The binder covered a surface of an RNA-binding protein from Flavobacteriales on which helices and loops presented arginines, lysines and exposed tryptophans. Whether each change raised or lowered binding was computed, as were all the structures, and none of it was verified by measurement.

Target sequence: MRVDKFLWSVRVFKTRSLATAAIREGKVFVGGVLIKASREVKPGEQISVRRNGITREWKVMDLPRSRVGASLVEHYTIEVTSQEELDKMETIRISRRKAPKMLGRPTKRNRRDWNKWMQ

Starting design, a 94-residue minibinder: HRRLINRILARIIKILIRIVLKTASPEGRDKLEEFGDDADTLLNDELSEDESIDMLIFASMGIIKIVRNNPNMSEKDKRIIIRILKIIIRILLQ

Folding the sequences together gives this model.
Amino acid sequence: MRVDKFLWSVRVFKTRSLATAAIREGKVFVGGVLIKASREVKPGEQISVRRNGITREWKVMDLPRSRVGASLVEHYTIEVTSQEELDKMETIRISRRKAPKMLGRPTKRNRRDWNKWMQ
Amino acid sequence: HRRLINRILARIIKILIRIVLKTASPEGRDKLEEFGDDADTLLNDELSEDESIDMLIFASMGIIKIVRNNPNMSEKDKRIIIRILKIIIRILLQ
């Protein structure tokens, strides 16, 4: 199973495109090695995701077929983030910034340019 | 009723993805599968309204790029699919 699909399937990212973007930005590691989105993961491997100065880590327990419900996530992955990183998360209030904004919607200033492009 | 509109648009996007997959390159196929999974996240009620709009625009623009660069699709089919995707984007910007 590709890492980007796995991370989306176990709810580390809300969308698969967010997972792929994080990998492209060099924020995702498997076994400590920077990866491409085409990299596959197996049970027993460990995935690290760096965001906002925090590195979260998960051990792959099993591979789901696709995105699973929150109650089922623990069947497929267990978070093994160090206590040091967990303490940083508490201080930074990172939980209040649930999802990054995806690029794609123009600002109000750019709406005229969009309308011309759409003609 | 924006939520209902966004769900309808996500379903239309999934149909367009199936059509484009018939002739897509391997790179195009990977991106189309990503956009399909993104649409599924919306259809499972897991995105806010703003997140849904952003995702739908992102996917629509991405599919337009794939269609424009597809040497194995007729120009007629390209024009039809791109027109539909542009209409979707206009709806989302209102």

The binder's second helix lay against target Trp8, Arg16 and Ser17, the loop after it faced Arg11 and Arg67, and the third and fourth helices met the target's C-terminal region. At each step a script made substitutions in the best design so far, the template, and the variant was compared with it. Substituted residues always belonged to the binder, and the partners named for them to the target.

The first step was Asp50Gln/Gln94Met. Asp50, in the third helix, formed a salt bridge with Arg105, while the terminal Gln94 had no regular partner. Predicted binding was about the same, and the starting design remained the template. Neither new residue held a contact, and binder Arg90 and Leu93 lost some of theirs, so this salt bridge appeared dispensable.

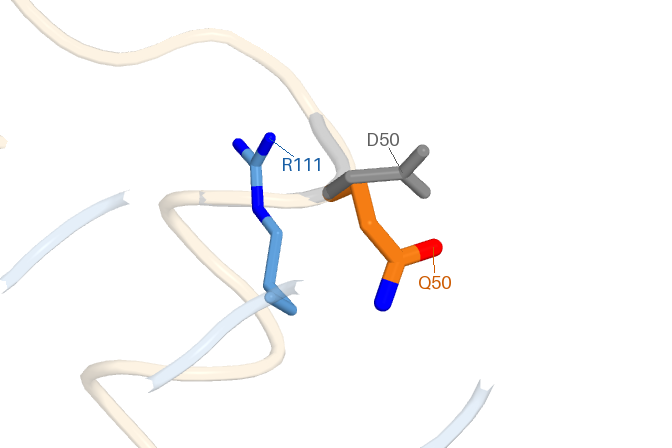
Asp50Gln near target Arg111, with the old binder overlaid on the new pose; in the close-ups the old side chain is gray, the new one orange and target residues blue. Here and below, any dashes link polar atoms that lie close in one sampled model; the discussion ignores those that don't recur across predictions.

Glu33Met/Lys86Gly changed a second-helix residue that grazed Arg16 and a fourth-helix lysine that rested on Trp117 and Met118. The pair was predicted to be harmless but brought no gain and was not kept. Gly86 only brushed Met118. Binder Ile89 and Arg90 lost contacts with that methionine, while binder Ile64 reached it and Arg68 hydrogen-bonded to the Trp117 backbone, perhaps in compensation.

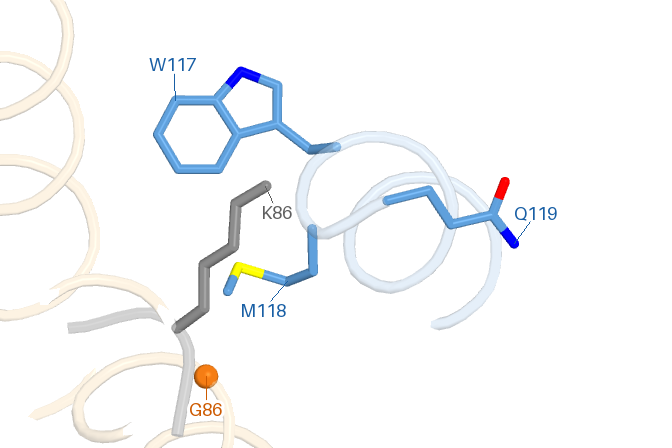
Lys86Gly with target Trp117, Met118 and Gln119.

In Glu46Leu/Glu51Leu, the loop residue Glu46 had been paired with Arg11 and Arg67, and Glu51 of the third helix with Lys14. Predicted binding was far weaker, and the variant could not be placed reliably on the target. Leucine cannot offset a positive charge, so the loss of either carboxylate, or both, was a likely cause.

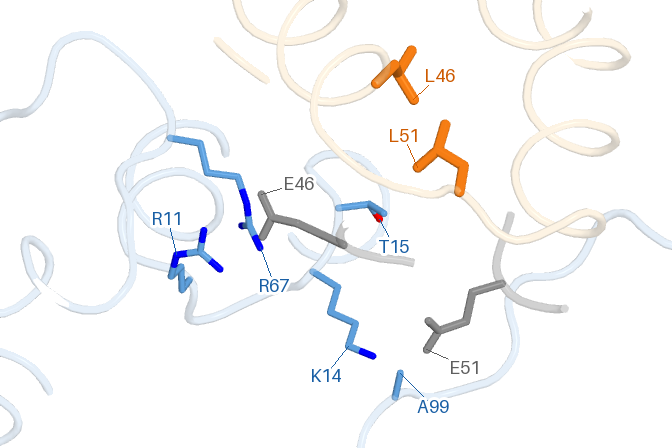
Glu46Leu/Glu51Leu overlaid on the earlier pose, with target Arg11, Lys14, Thr15 and Arg67.

Asp37Glu/Glu46Met altered the same loop residue along with Asp37, which lay on Trp8 and formed a salt bridge with Arg16. This was a much poorer predicted binder, with no dependable pose. Methionine removed the charge facing Arg11 and Arg67, although the extra length at position 37 may also have mattered.

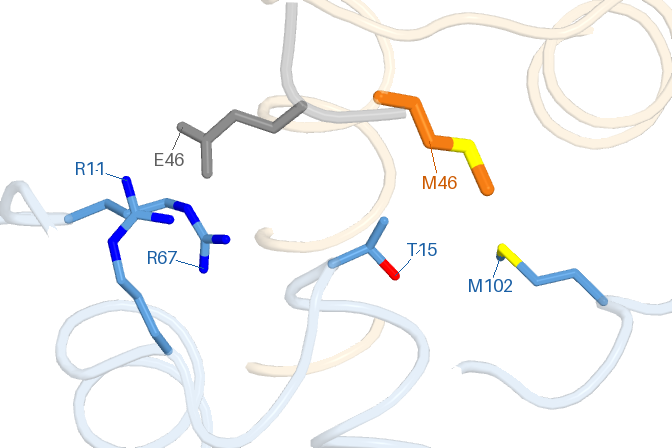
Glu46Met overlaid on the earlier pose, with target Arg11, Thr15, Arg67 and Met102.

Next came Glu34Ser/Ile57Tyr. Glu34, in the second helix, leaned on Arg16 and hydrogen-bonded to Thr20 but sat near the like charge of Asp4; Ile57, in the third, skimmed Gly104 and Arg105. Predicted binding hardly moved, and the template stood. Ser34 hydrogen-bonded to Arg16, and Tyr57 settled against Arg105 and Pro106. Relief from repulsion may have been offset by the lost contact with Thr20.

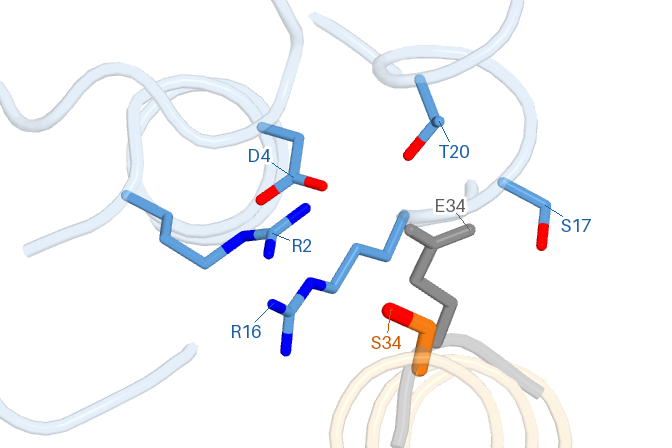
Glu34Ser with target Asp4, Arg16, Ser17 and Thr20.

Leu47Val/Asp54Asn shortened a loop leucine lying against Lys14 and Thr15 and neutralized a third-helix aspartate that touched Met102 and paired with Arg105. The substitutions were predicted to destabilize the complex, and no reliable pose emerged. Asparagine keeps the shape of aspartate, which made the missing charge a plausible cause, though valine's shorter reach could have contributed.

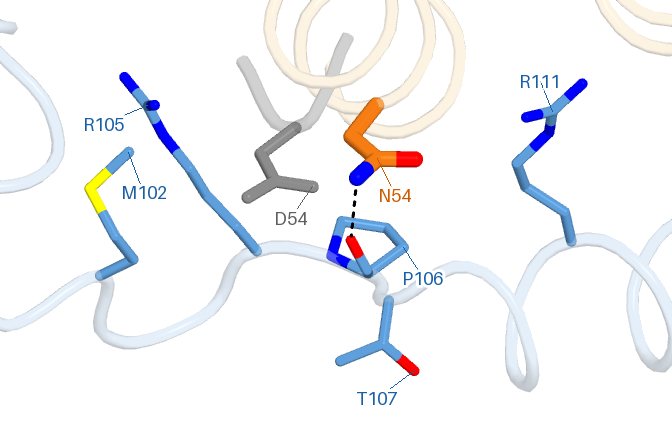
Asp54Asn with target Met102, Arg105, Pro106 and Arg111.

Glu34His/Leu93Ile returned to the glutamate beside Arg16 and Thr20. Leu93, near the end of the fourth helix, nestled against Pro106, Arg111 and Trp114. The pair was predicted to be very harmful and left the binder's position uncertain. A rigid ring at 34 or a β-branched side chain at 93 might have fitted badly, but the two could not be separated.

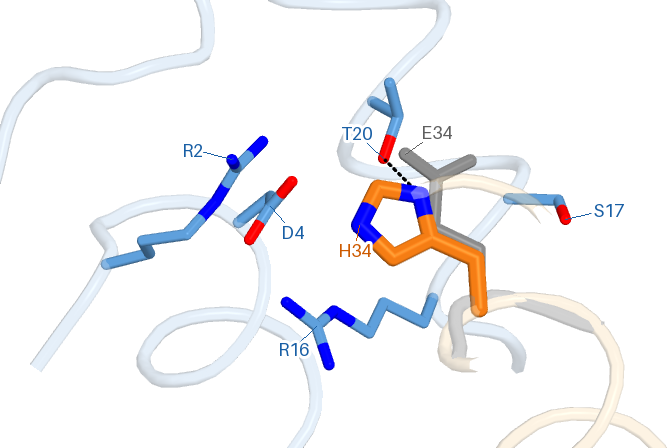
Glu34His with target Asp4, Arg16, Ser17 and Thr20.

Glu34Gln/Asp50Glu replaced the acid near Asp4 with its amide and lengthened the aspartate paired with Arg105. Predicted binding was stronger, and the variant became the template. Gln34 lay against Arg16, Ser17 and Thr20 and hydrogen-bonded to the latter two, whereas Glu50 only brushed Arg105. The contacts pointed toward glutamine, which kept glutamate's reach without its repulsion and could donate hydrogen bonds, but it was not tested alone.

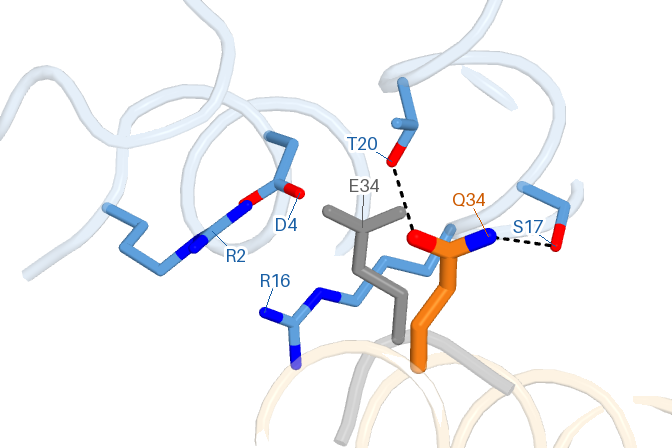
Glu34Gln with target Asp4, Arg16, Ser17 and Thr20.

Asp54Trp/Met61Phe put aromatic rings in place of the aspartate paired with Arg105 and a third-helix methionine resting on Trp114. Predicted binding fell steeply, and no trustworthy pose was found. Tryptophan removed a charge and added considerable bulk, and phenylalanine may have adapted less readily than flexible methionine to the target's indole ring.

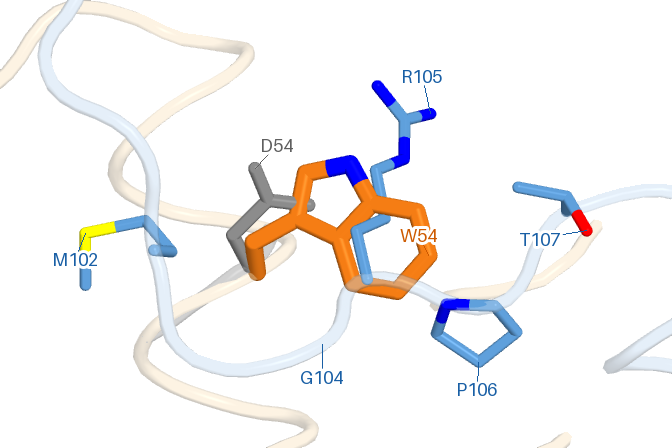
Asp54Trp overlaid on the earlier pose, with target Met102, Gly104, Arg105 and Pro106.

Glu46Asn/Phe58Ile exchanged the loop partner of Arg11 and Arg67, together with a third-helix phenylalanine spanning Ser17 and Leu103. The variant was a far poorer predicted binder. Asn46 merely grazed Lys14, and binder Asp45 took over the arginines; Ile58 kept Leu103 but not Ser17. Binder Gln34, Thr41 and Leu47 also lost contacts, suggesting that a neighboring acid could stand in only at a cost to the surrounding fit, or that the ring was missed.

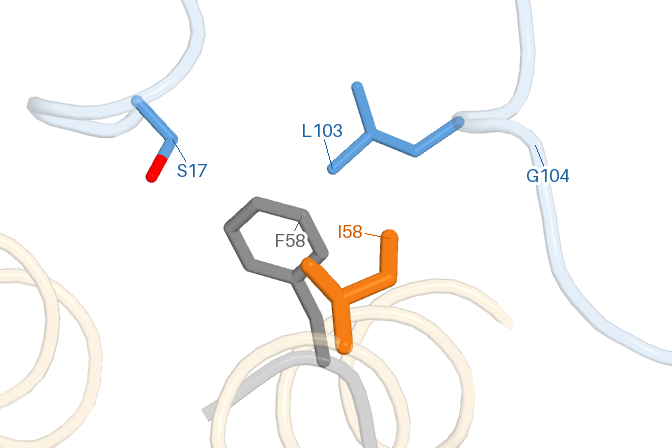
Phe58Ile with target Ser17, Leu103 and Gly104.

Asp30Tyr/Glu51Val replaced the salt-bridge partners of Arg2 and Lys14, in the second and third helices respectively. It was predicted to destabilize the complex severely and gave no reliable pose. As in the earlier leucine variant, Lys14 was deprived of its counter-charge, although the loss at Arg2 could have mattered as much.

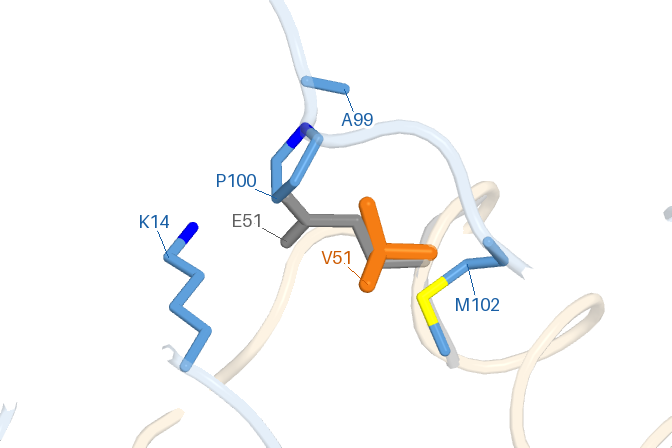
Glu51Val overlaid on the earlier pose, with target Lys14, Ala99, Pro100 and Met102.

Phe35Ile/Met55Leu/Ile57Phe involved three nonpolar residues: Phe35 skimmed Ser17, Met55 lay on Met102, and Ile57 just reached Pro106. Predicted binding was weaker. Phe57 gained packing against Pro106 and Trp114, but Ile35 had no lasting contact, Leu55 only brushed Thr15, and binder Phe58 left Ser17. Because tyrosine had been tolerated at 57, the changes at 35 and 55 seemed the likelier cause.

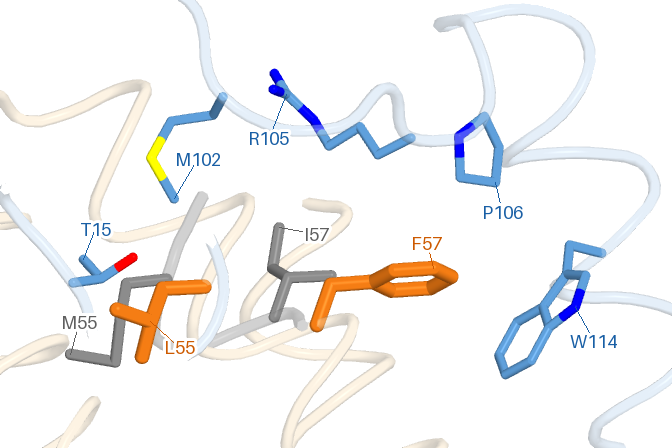
Ile57Phe and Met55Leu with target Thr15, Met102, Pro106 and Trp114.

Gln34Asn/Asp37His/Met61Phe altered the glutamine bonded to Ser17 and Thr20, the aspartate now paired with both Lys5 and Arg16, and the methionine on Trp114. The set was predicted to be strongly harmful, and the binder could not be positioned with confidence. Histidine lacked the negative charge and asparagine the reach, but the still shorter serine had been tolerated at 34, so length alone was an unlikely explanation.

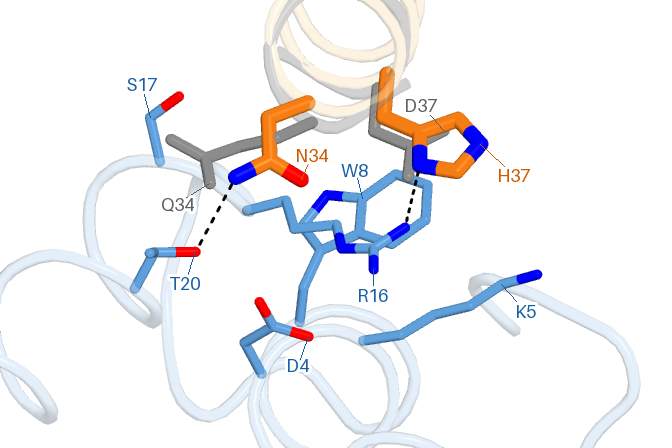
Gln34Asn and Asp37His with target Lys5, Trp8, Arg16, Ser17 and Thr20.

Asp37Trp/Asp54Gln changed the aspartate among Lys5, Trp8 and Arg16 and the one facing Arg105. Predicted binding was much weaker, again without a dependable pose. Both basic sites lost their acidic partner, and tryptophan may also have crowded Trp8.

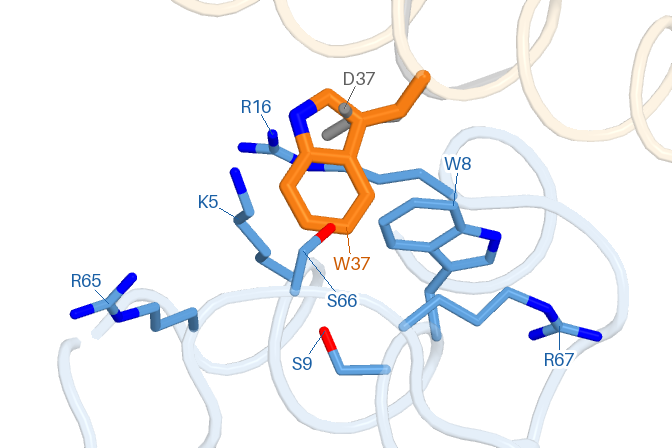
Asp37Trp overlaid on the earlier pose, with target Lys5, Trp8, Arg16 and Arg67.

Ala39Ser/Thr41Ser lay in the second helix. Ala39 had no regular partner, while Thr41 touched Thr15 and hydrogen-bonded to Trp8 and the Lys14 backbone. The variant was a better predicted binder and became the template. Ser39 stayed clear of the target, and Ser41 kept the hydrogen bonds. Binder Asp38 now packed against Thr15 and Glu46 against Arg67, and binder Arg90 bonded to the Met118 backbone. Removing threonine's methyl group may have allowed a closer fit.

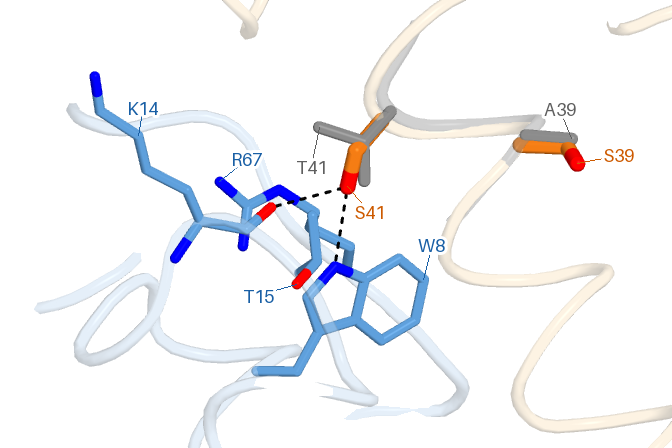
Thr41Ser and Ala39Ser with target Trp8, Lys14, Thr15 and Arg67.

Ala10Lys/Gln34Glu/Met61Lys changed a first-helix alanine with no target partner, the glutamine at Ser17 and Thr20, and the methionine on Trp114. A large destabilization of the complex was predicted, with no reliable pose. Glu34 presumably restored the repulsion from Asp4, but the starting design had docked despite it, so a lysine on the hydrophobic patch was also suspect.

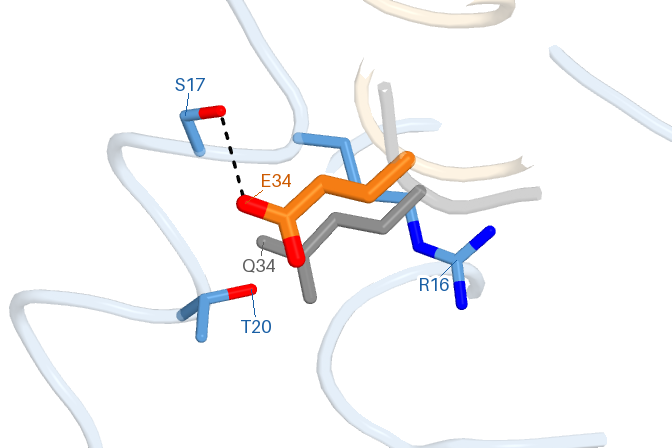
Gln34Glu with target Arg16, Ser17 and Thr20.

Arg7Lys/Glu46Asp/Glu75Lys combined first- and fourth-helix positions that lacked target contacts with the loop glutamate held by Arg11 and Arg67. The set was predicted to be helpful and was carried forward. Asp46 retained the salt bridges, and neither lysine engaged the target. A shorter acid may have held the arginines with less flexibility, but the contacts did not explain the gain.

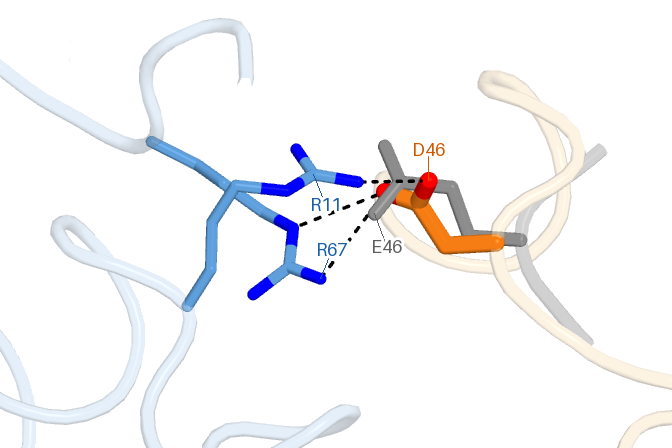
Glu46Asp with target Arg11 and Arg67.

Asp40Asn/Asp45Gly removed a second-helix acid that grazed Trp8 and a loop acid without a regular partner. Predicted binding was essentially unchanged, and the template was retained. Neither replacement engaged the target, suggesting that negative charge mattered chiefly where it met a particular basic side chain.

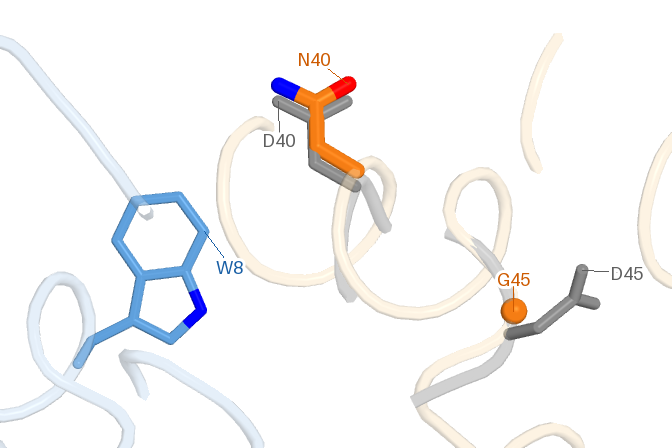
Asp40Asn and Asp45Gly with target Trp8.

Ile53Val/Ile64Leu changed third-helix residues that skimmed Arg105 and rested on Trp117, respectively. The pair was predicted to be neutral and was not adopted. Both contacts disappeared, as did those of binder Lys86 with the Met118 and Gln119 backbone and of binder Ile89 with Met118. This edge of the interface appeared forgiving.

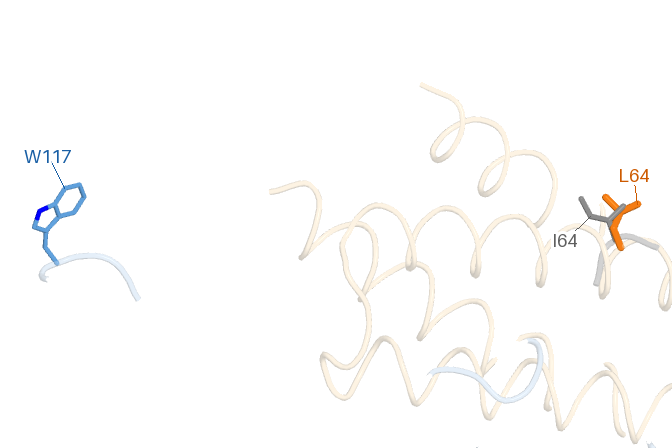
Ile64Leu with target Trp117.

The best design overall carried Arg7Lys/Glu34Gln/Ala39Ser/Thr41Ser/Glu46Asp/Asp50Glu/Glu75Lys. Its predicted binding was far stronger than that of the starting design, and its interface was modelled with confidence, with Glu50 now paired with target Lys101.

Final design: HRRLINKILARIIKILIRIVLKTASPEGRDKLEQFGDDSDSLLNDDLSEEESIDMLIFASMGIIKIVRNNPNMSKKDKRIIIRILKIIIRILLQ

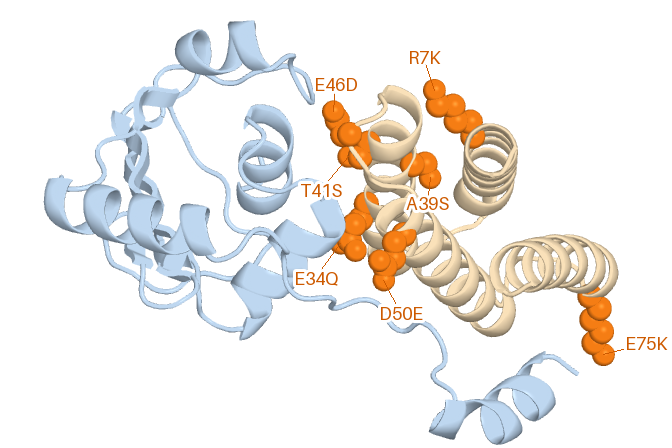
The final complex, with the target pale blue, the binder pale orange and the side chains that differ from the start as orange spheres.

The predictions favored a binder that met this target's basic residues with well-placed carboxylates: Asp37 at Lys5 and Arg16, Asp46 at Arg11 and Arg67, Glu51 at Lys14, Asp54 at Arg105 and, on thinner evidence, Asp30 at Arg2. Every variant that neutralized one of these was a poorer predicted binder, although each carried other substitutions too. Between the charges, the favored side chains were polar: glutamine at 34 for Ser17 and Thr20, Asp38 bonded to Ser17 and the adjoining backbone, and a small hydroxyl at 41 for Trp8 and the Lys14 backbone.

Nonpolar packing completed the modelled interface, with binder Leu47 on Lys14 and Thr15, Phe58 on Ser17 and Leu103, and Met61, Ile89 and Leu93 around Trp114. Binder positions 40, 45, 50, 53, 64 and 86 tolerated change. The predictions argued against stripping the paired acids, placing an acid near target Asp4, putting bulky rings at 37 or 54, and replacing Met61 with a rigid or charged side chain.